A nanobody against a halobacterial DUF7344 protein

The target, a DUF7344 domain-containing protein from Halobacteria, possibly one domain of it: MVALKTVFELLENERRRYALYYLYERDGPVPIEDVVETVERWETDGDGRVLDDGSFEEIALELQHRHLPRSAEVEFVQYDPSQNVVQINGSPPEFDAFVTIAKLLESPDD

The starting nanobody: QVQLVESGGGLVQVGGSLRLSCVVSGSTISRALLGWYRQAPGKRREMVADIISRGRAVYAGSVKGRFTISRDNAKKTSYLQMNNVKPEDTGVYYCRLLRRKTYWGQGTQVTVSS

The two are predicted to dock like this:
């Protein structure tokens, strides 16, 4: 069980929830660079904008030092900065329900 | 064939200063997250500092105010200025480049003696 407030806090930031959407659909540890690349793609595709020259490194900095550490405060998100990997494993039904609905409605991979 | 080569490690007295350098070949460092990590014997590798091309940097709490990361994009070089070093700063320091893939250097030993 995870508190509903915690789920909403995880999903409230667009960059953080894009990372969580991607991780939710993967099995096992994911290299950070793959998360960054996917988030970069979804942020630009969603706006229809030409890629910013520095967006990859900005997203990488923010994910590694803000969003992934914050997400890893819950037990079902494991972030290992020494091995440069992150995963979702053992997420509770509350998180599963909200992340699935949020991704469906937001459709970042369109 | 991206290569990262660290230099500048060595023996330094407590309270002293040391400057590490990392030269990147086989890739540009523009649009790349550059960083320094360290590993003490028997411990996991830990982040020391990261910096983006525009100069914004993040530091581990244990080094903030003492260490400064910088970069020279024309020379494809990252620097770590280590001031007021402490015994706990002893370890192997690795340069890291994150640009669609993660690359590591071979490491340079820093030993802080009392």
């Amino acid at each position: 069980m995870v508190a509903l407030k915690t789920v909403f806090e995880l999903l409230e930031n667009e960059r953080r929830r894009y990372a969580l959407y991607y991780l939710y659909e993967r099995d096992g540890p994911v290299p950070i660079e793959d998360v960054v690349e996917t988030v970069e793609r979804w942020e630009t595709d969603g706006d229809g904008r030409v890629l910013d020259d520095g967006s990859f490194e900005e997203i990488a900095l923010e994910l590694q030092h803000r969003h992934l550490p914050r997400s890893a405060e819950v037990e079902f998100v494991q972030y290992d900065p020494s091995q440069n990997v992150v995963q979702i494993n053992g997420s509770p039904p509350e998180f599963d329900a909200f992340v699935t609905i949020a991704k469906l409605l937001e459709s970042p991979d369109d | 064939q991206v290569q990262l080569v660290e230099s500048g490690g060595g023996l330094v007295q407590v309270g002293g200063s040391l400057r590490l350098s990392c030269v990147v070949s086989g890739s540009t460092i523009s649009r790349a997250l550059l960083g320094w990590y360290r590993q003490a014997p028997g411990k996991r590798r830990e982040m020391v500092a990261d910096i983006i091309s525009r100069g914004r940097a993040v530091y581990a709490g244990s080094v903030k105010g003492r260490f400064t990361i910088s970069r020279d994009n024309a020379k494809k070089t990252s620097y770590l200025q280590m001031n007021n070093v402490k015994p706990e700063d002893t370890g192997v320091y690795y340069c890291r480049l994150l640009r669609r893939k993660t690359y590591w250097g071979q490491g340079t030993q820093v030993t802080v003696s009392s």

The site is largely helical and acidic. Target Glu33, Glu40, Glu57, Glu58 and Glu62 lie among the nonpolar Ile32, Val36, Phe56, Ala60 and Leu61, with Gln64, His65 and the strand residue Asn84 nearby. Nanobody residues are numbered sequentially, not by an antibody scheme. All structures and binding effects here are computed, and none has been tested by experiment. Each step mutates the template, the best design so far.

Step 1. Leu33Arg, in CDR1, scores far below the template. Leu33 rests on target Ala60 and Leu61, whereas the variant yields no reliable binding geometry. A long, charged side chain probably suits this nonpolar spot poorly, despite the surrounding acids.

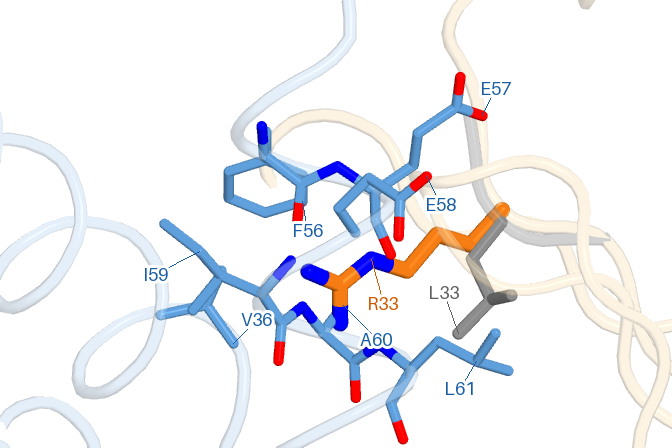
Leu33Arg overlaid on the template's pose near target Ala60 and Leu61, with the old side chain gray, the new one orange and target residues blue. These views use one predicted model apiece and draw its polar contacts as dashes; the text goes by what most predictions agree on, which may be fewer bonds.

Step 2. Ile52Met, in CDR2, is predicted to impair binding. Both side chains lie against target Glu57, Glu58 and Leu61, but nanobody Arg31 loses its hydrogen bond to the backbone of target Asp53. Compact, branched isoleucine may fit better than flexible methionine.

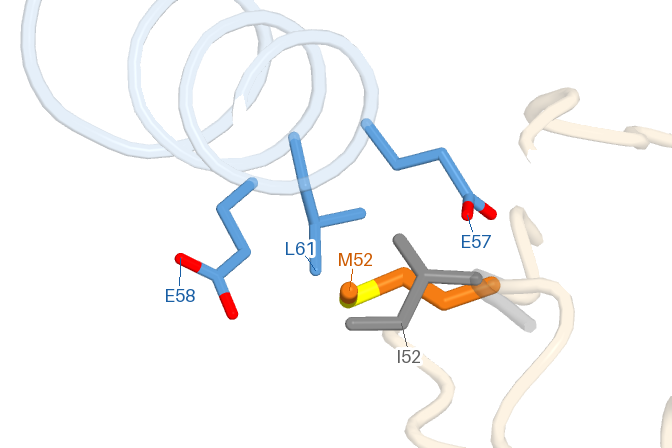
Ile52Met beside target Glu57, Glu58 and Leu61.

Step 3. Ile52Tyr underperforms badly in silico. The complex can no longer be modeled with confidence, so the new contacts are unknown. The space that isoleucine fills against the target helix may be too small for a ring.

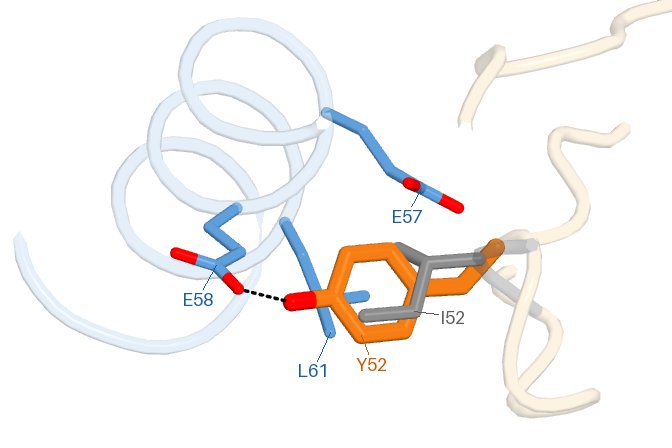
Ile52Tyr with target Glu57, Glu58 and Leu61.

Step 4. With Ser53Lys, in CDR2, the nanobody is predicted to bind more weakly. Serine hydrogen-bonds to target Glu57 through both backbone and side chain. Lysine keeps only the backbone bond and gains no salt bridge, and Arg31 again loses its backbone partner. A short hydroxyl seems more useful here than a positive charge.

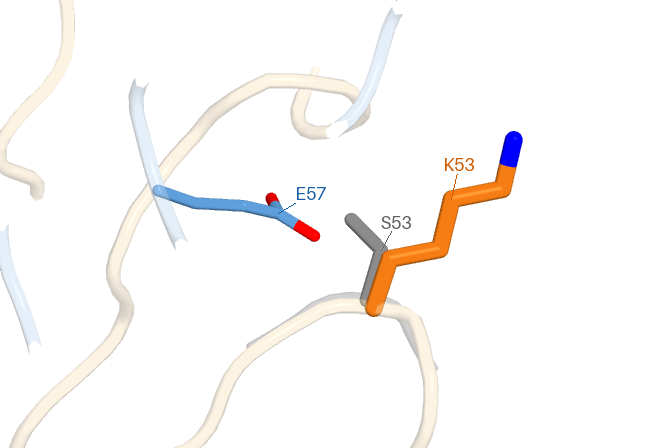
Ser53Lys beside target Glu57.

Step 5. Arg31Glu in CDR1 and Lys101Arg in CDR3 together outperform the template in silico. Arg31's salt bridge, hydrogen bond and packing with target Asp53 disappear, leaving Glu31 to graze Phe56 and Glu57. Residue 101 only brushes target Glu33, before and after. These contacts do not explain the gain, and neither mutation can be credited alone. Both enter the template.

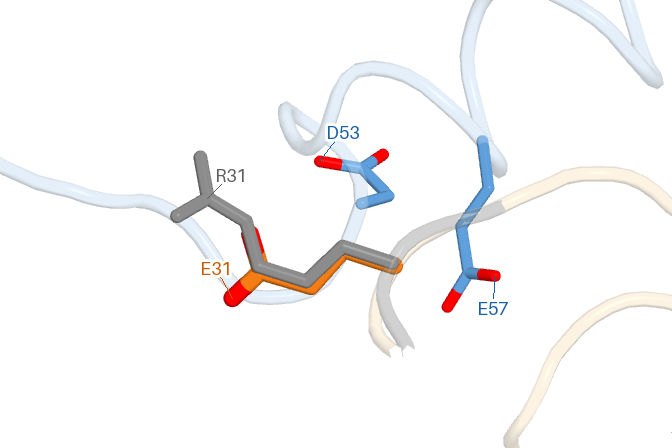
Arg31Glu with target Asp53 and Glu57.

Step 6. Val58Asn in CDR2, paired with Thr102Ala in CDR3, scores below the template. Asparagine keeps valine's contact with target His65 but loses Leu61, while alanine cannot make threonine's hydrogen bonds to Glu33 and Asn84. Either loss could be responsible.

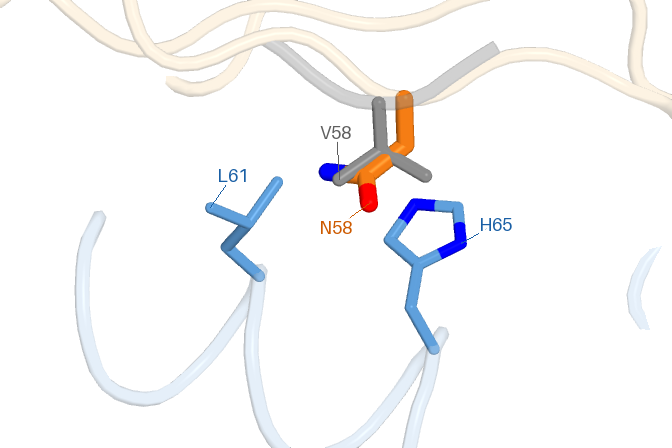
Val58Asn near target Leu61 and His65.

Step 7. Arg56Tyr and Val58Ala, both in CDR2, leave predicted binding about unchanged. Tyrosine gives up the salt bridge to target Glu58 and hardly reaches Leu61, but alanine preserves valine's packing against Leu61 and His65. A smaller nonpolar residue thus appears tolerable at 58. The template stays as it is.

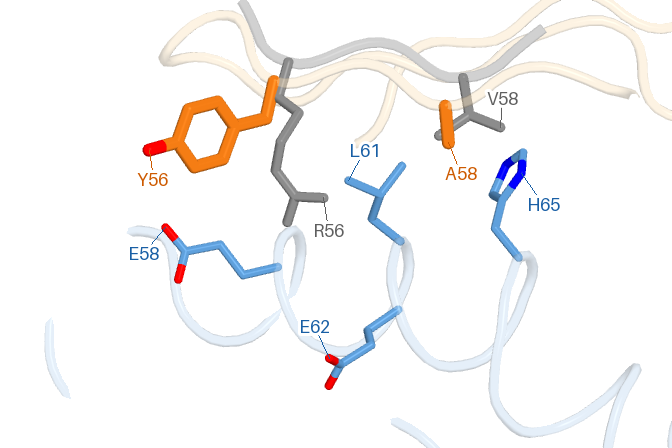
Arg56Tyr and Val58Ala with target Glu58, Leu61, Glu62 and His65.

Step 8. Leu33Phe with Arg96Glu, in CDR3, is predicted to impair binding severely. No dependable model of the complex emerges. Phenylalanine may crowd target Ala60 and Leu61, while glutamate replaces a hydrogen-bond donor to Gln64 and Asn84 with a negative charge facing an acidic protein.

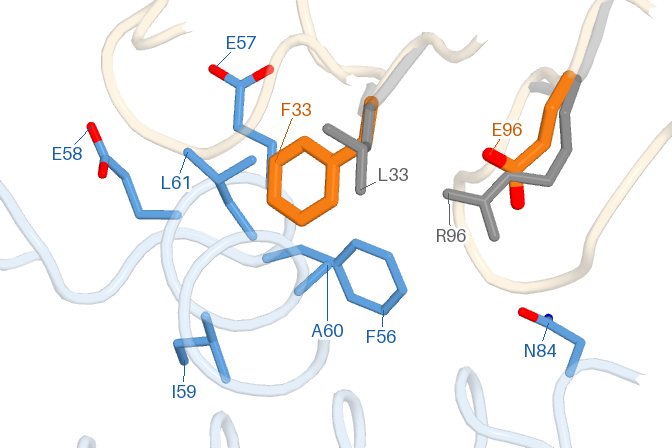
Leu33Phe and Arg96Glu overlaid on the template's pose near target Ala60, Leu61 and Asn84.

Step 9. Ile52Arg underperforms in silico. Arginine retains isoleucine's packing partners and adds salt bridges to target Asp52 and Glu58 and a hydrogen bond to Ser55. However, nanobody Ala32 loses its backbone bond to Glu57, and Arg54 its bridge to Glu58. As with methionine and tyrosine, a longer side chain may disturb the local fit.

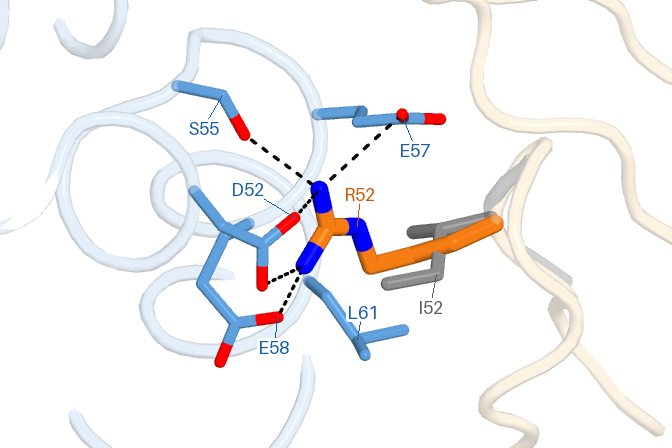
Ile52Arg among target Asp52, Ser55, Glu57, Glu58 and Leu61.

Step 10. Thr102Ile is predicted to improve binding. Threonine's hydrogen bonds to target Glu33 and Asn84 give way to packing against both residues and against Ile32. Covering nonpolar surface is apparently worth more here than polar bonds that water can also supply. Ile102 is carried forward.

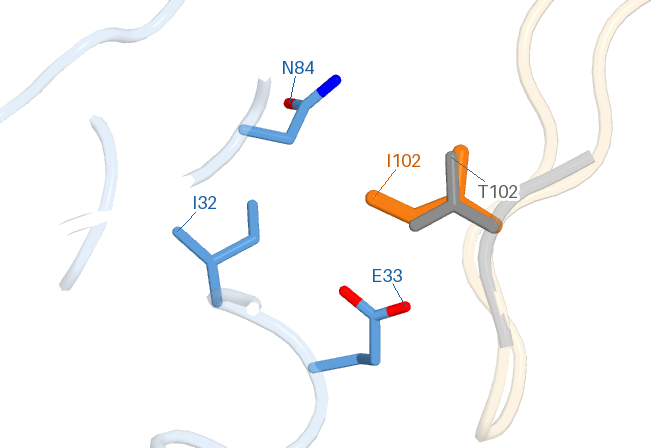
Thr102Ile against target Ile32, Glu33 and Asn84.

Step 11. The combination of Leu33Met and Ser53Met scores far below the template. Its placement on the target is uncertain. It lengthens the side chain facing Ala60 and Leu61 and removes the hydroxyl that bonds to Glu57, echoing earlier setbacks at both positions, though their shares cannot be separated.

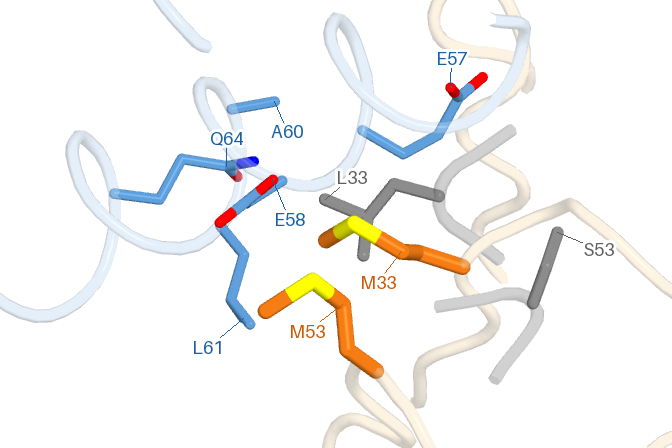
Leu33Met and Ser53Met with target Glu57, Ala60 and Leu61.

Step 12. Arg54Trp and Arg56Tyr, in CDR2, give a nanobody predicted to bind more weakly. The arginines' salt bridges to target Glu58 and Glu62 are lost, leaving a tryptophan hydrogen bond to Glu58 and tyrosine packing against Leu61. Since Arg56Tyr is tolerated in step 7, the cost may come from Trp54 or from removing both charges together.

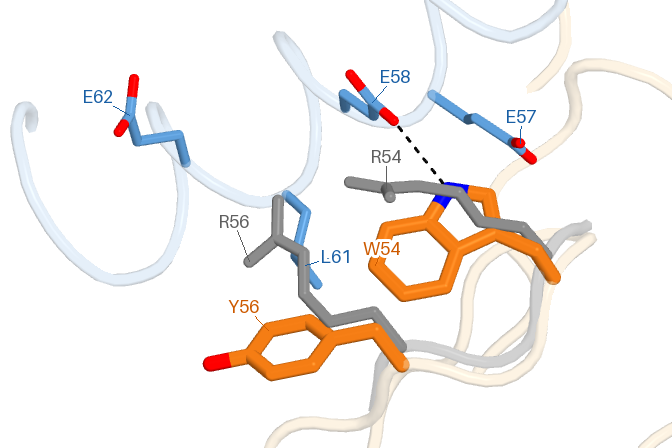
Arg54Trp and Arg56Tyr near target Glu58, Leu61 and Glu62.

Step 13. Leu33Val with Leu98Phe, in CDR3, outperforms the template in silico. Valine leaves target Ala60 and Leu61 and touches Glu57. Phenylalanine keeps leucine's contacts with Glu33 and Phe56 and extends to Ile32, Val36, Ala60 and Gln64, while nanobody Ile102 gains a backbone hydrogen bond to Glu33. The ring plausibly fills a hydrophobic patch, perhaps using room freed by valine, but neither mutation is tested alone. Both join the template.

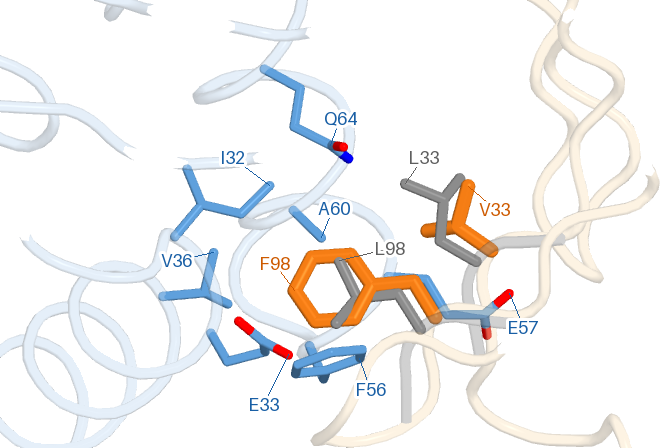
Leu33Val and Leu98Phe with target Ile32, Val36, Phe56, Glu57 and Ala60.

Step 14. Glu31Thr scores about level with the template. Like glutamate, threonine only skims target Phe56 and Glu57, adding a faint touch on Asp53. Position 31 now seems peripheral, and Glu31 remains.

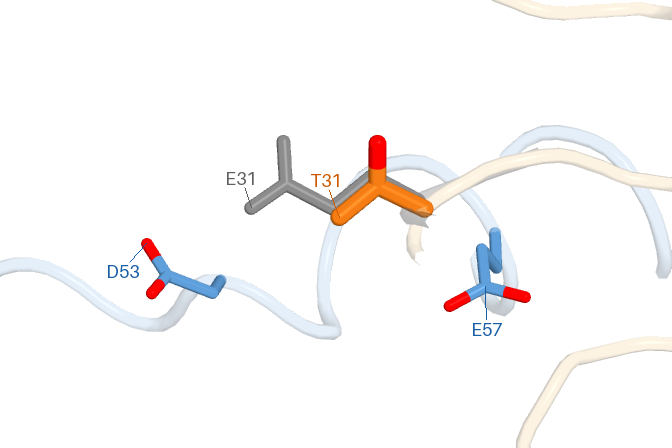
Glu31Thr near target Asp53 and Glu57.

Step 15. Restoring two starting residues, through Phe98Leu and Ile102Thr, is predicted to impair binding sharply. Residue 98's broad contact shrinks to target Glu33 alone, and threonine regains its hydrogen bonds but loses Ile32. Elsewhere, nanobody Asp50 stops packing against His65 and Arg56 loses its bridge to Glu62. Val33 is still present, so it appears unable to sustain the gains without the larger CDR3 side chains.

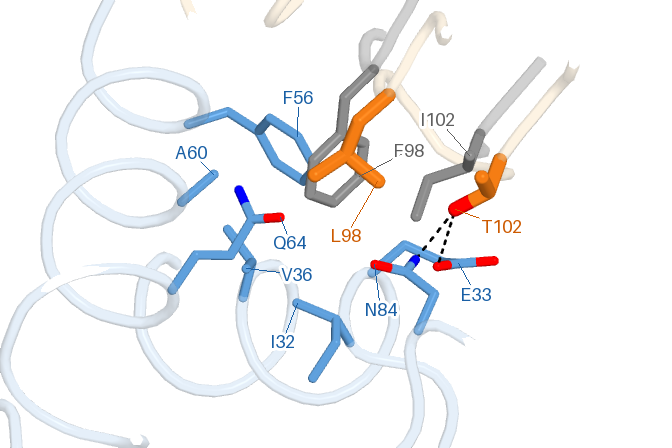
Phe98Leu and Ile102Thr with target Ile32, Glu33, Val36, Phe56 and Asn84.

Step 16. Arg101Leu makes little difference in silico. In this template arginine lies against target Glu33 and forms a salt bridge with Asp34, whereas leucine scarcely meets Glu33. The bridge seems to add little, perhaps because water competes for both charges. Arg101 is retained.

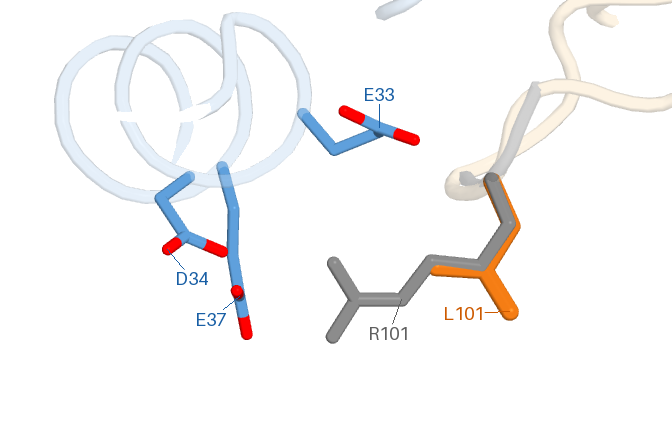
Arg101Leu beside target Glu33, Asp34 and Glu37.

The best design is the template from step 13, carrying Arg31Glu, Leu33Val, Leu98Phe, Lys101Arg and Thr102Ile. It scores far above the starting nanobody, and its interface is modeled with confidence.

Its sequence: QVQLVESGGGLVQVGGSLRLSCVVSGSTISEAVLGWYRQAPGKRREMVADIISRGRAVYAGSVKGRFTISRDNAKKTSYLQMNNVKPEDTGVYYCRLFRRRIYWGQGTQVTVSS

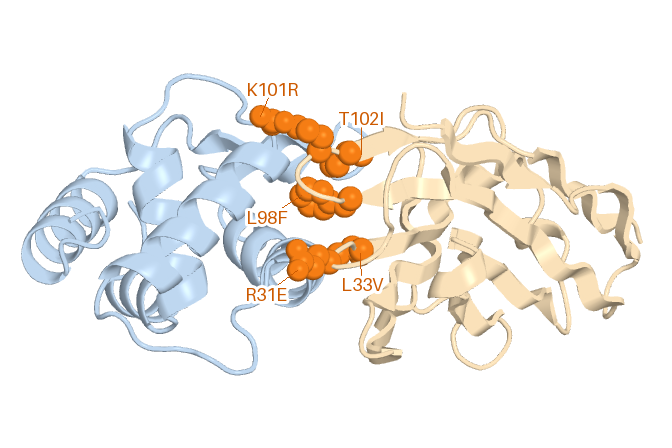
The final complex, with the target pale blue, the nanobody pale orange and the side chains that differ from the start as orange spheres.

For this target, the predictions favor well-fitted nonpolar side chains over added charge. In CDR3, they favor an aromatic ring at 98, covering target Ile32, Val36, Phe56 and Ala60, and a branched aliphatic residue at 102, reaching Ile32. Alongside these, they favor compact residues: valine at 33 in company with Phe98, isoleucine at 52, a small nonpolar side chain at 58, and serine at 53 to bond with target Glu57.

Polar contacts complete the modeled interface. Nanobody Arg96 bonds to target Gln64 and Asn84, and a positive charge at 54 or 56 seems worth keeping near Glu58. Nanobody Arg44, Asp50 and Arg100 meet target Asp80, His65 and Glu40 respectively, although no step tests them. Positions 31 and 101 tolerate the substitutions tried.

The predictions argue against long or bulky replacements at 33, 52 and 53, and against shrinking 98 and 102 together. Even on so acidic a surface, a new salt bridge is not expected to help if it costs the fit around it.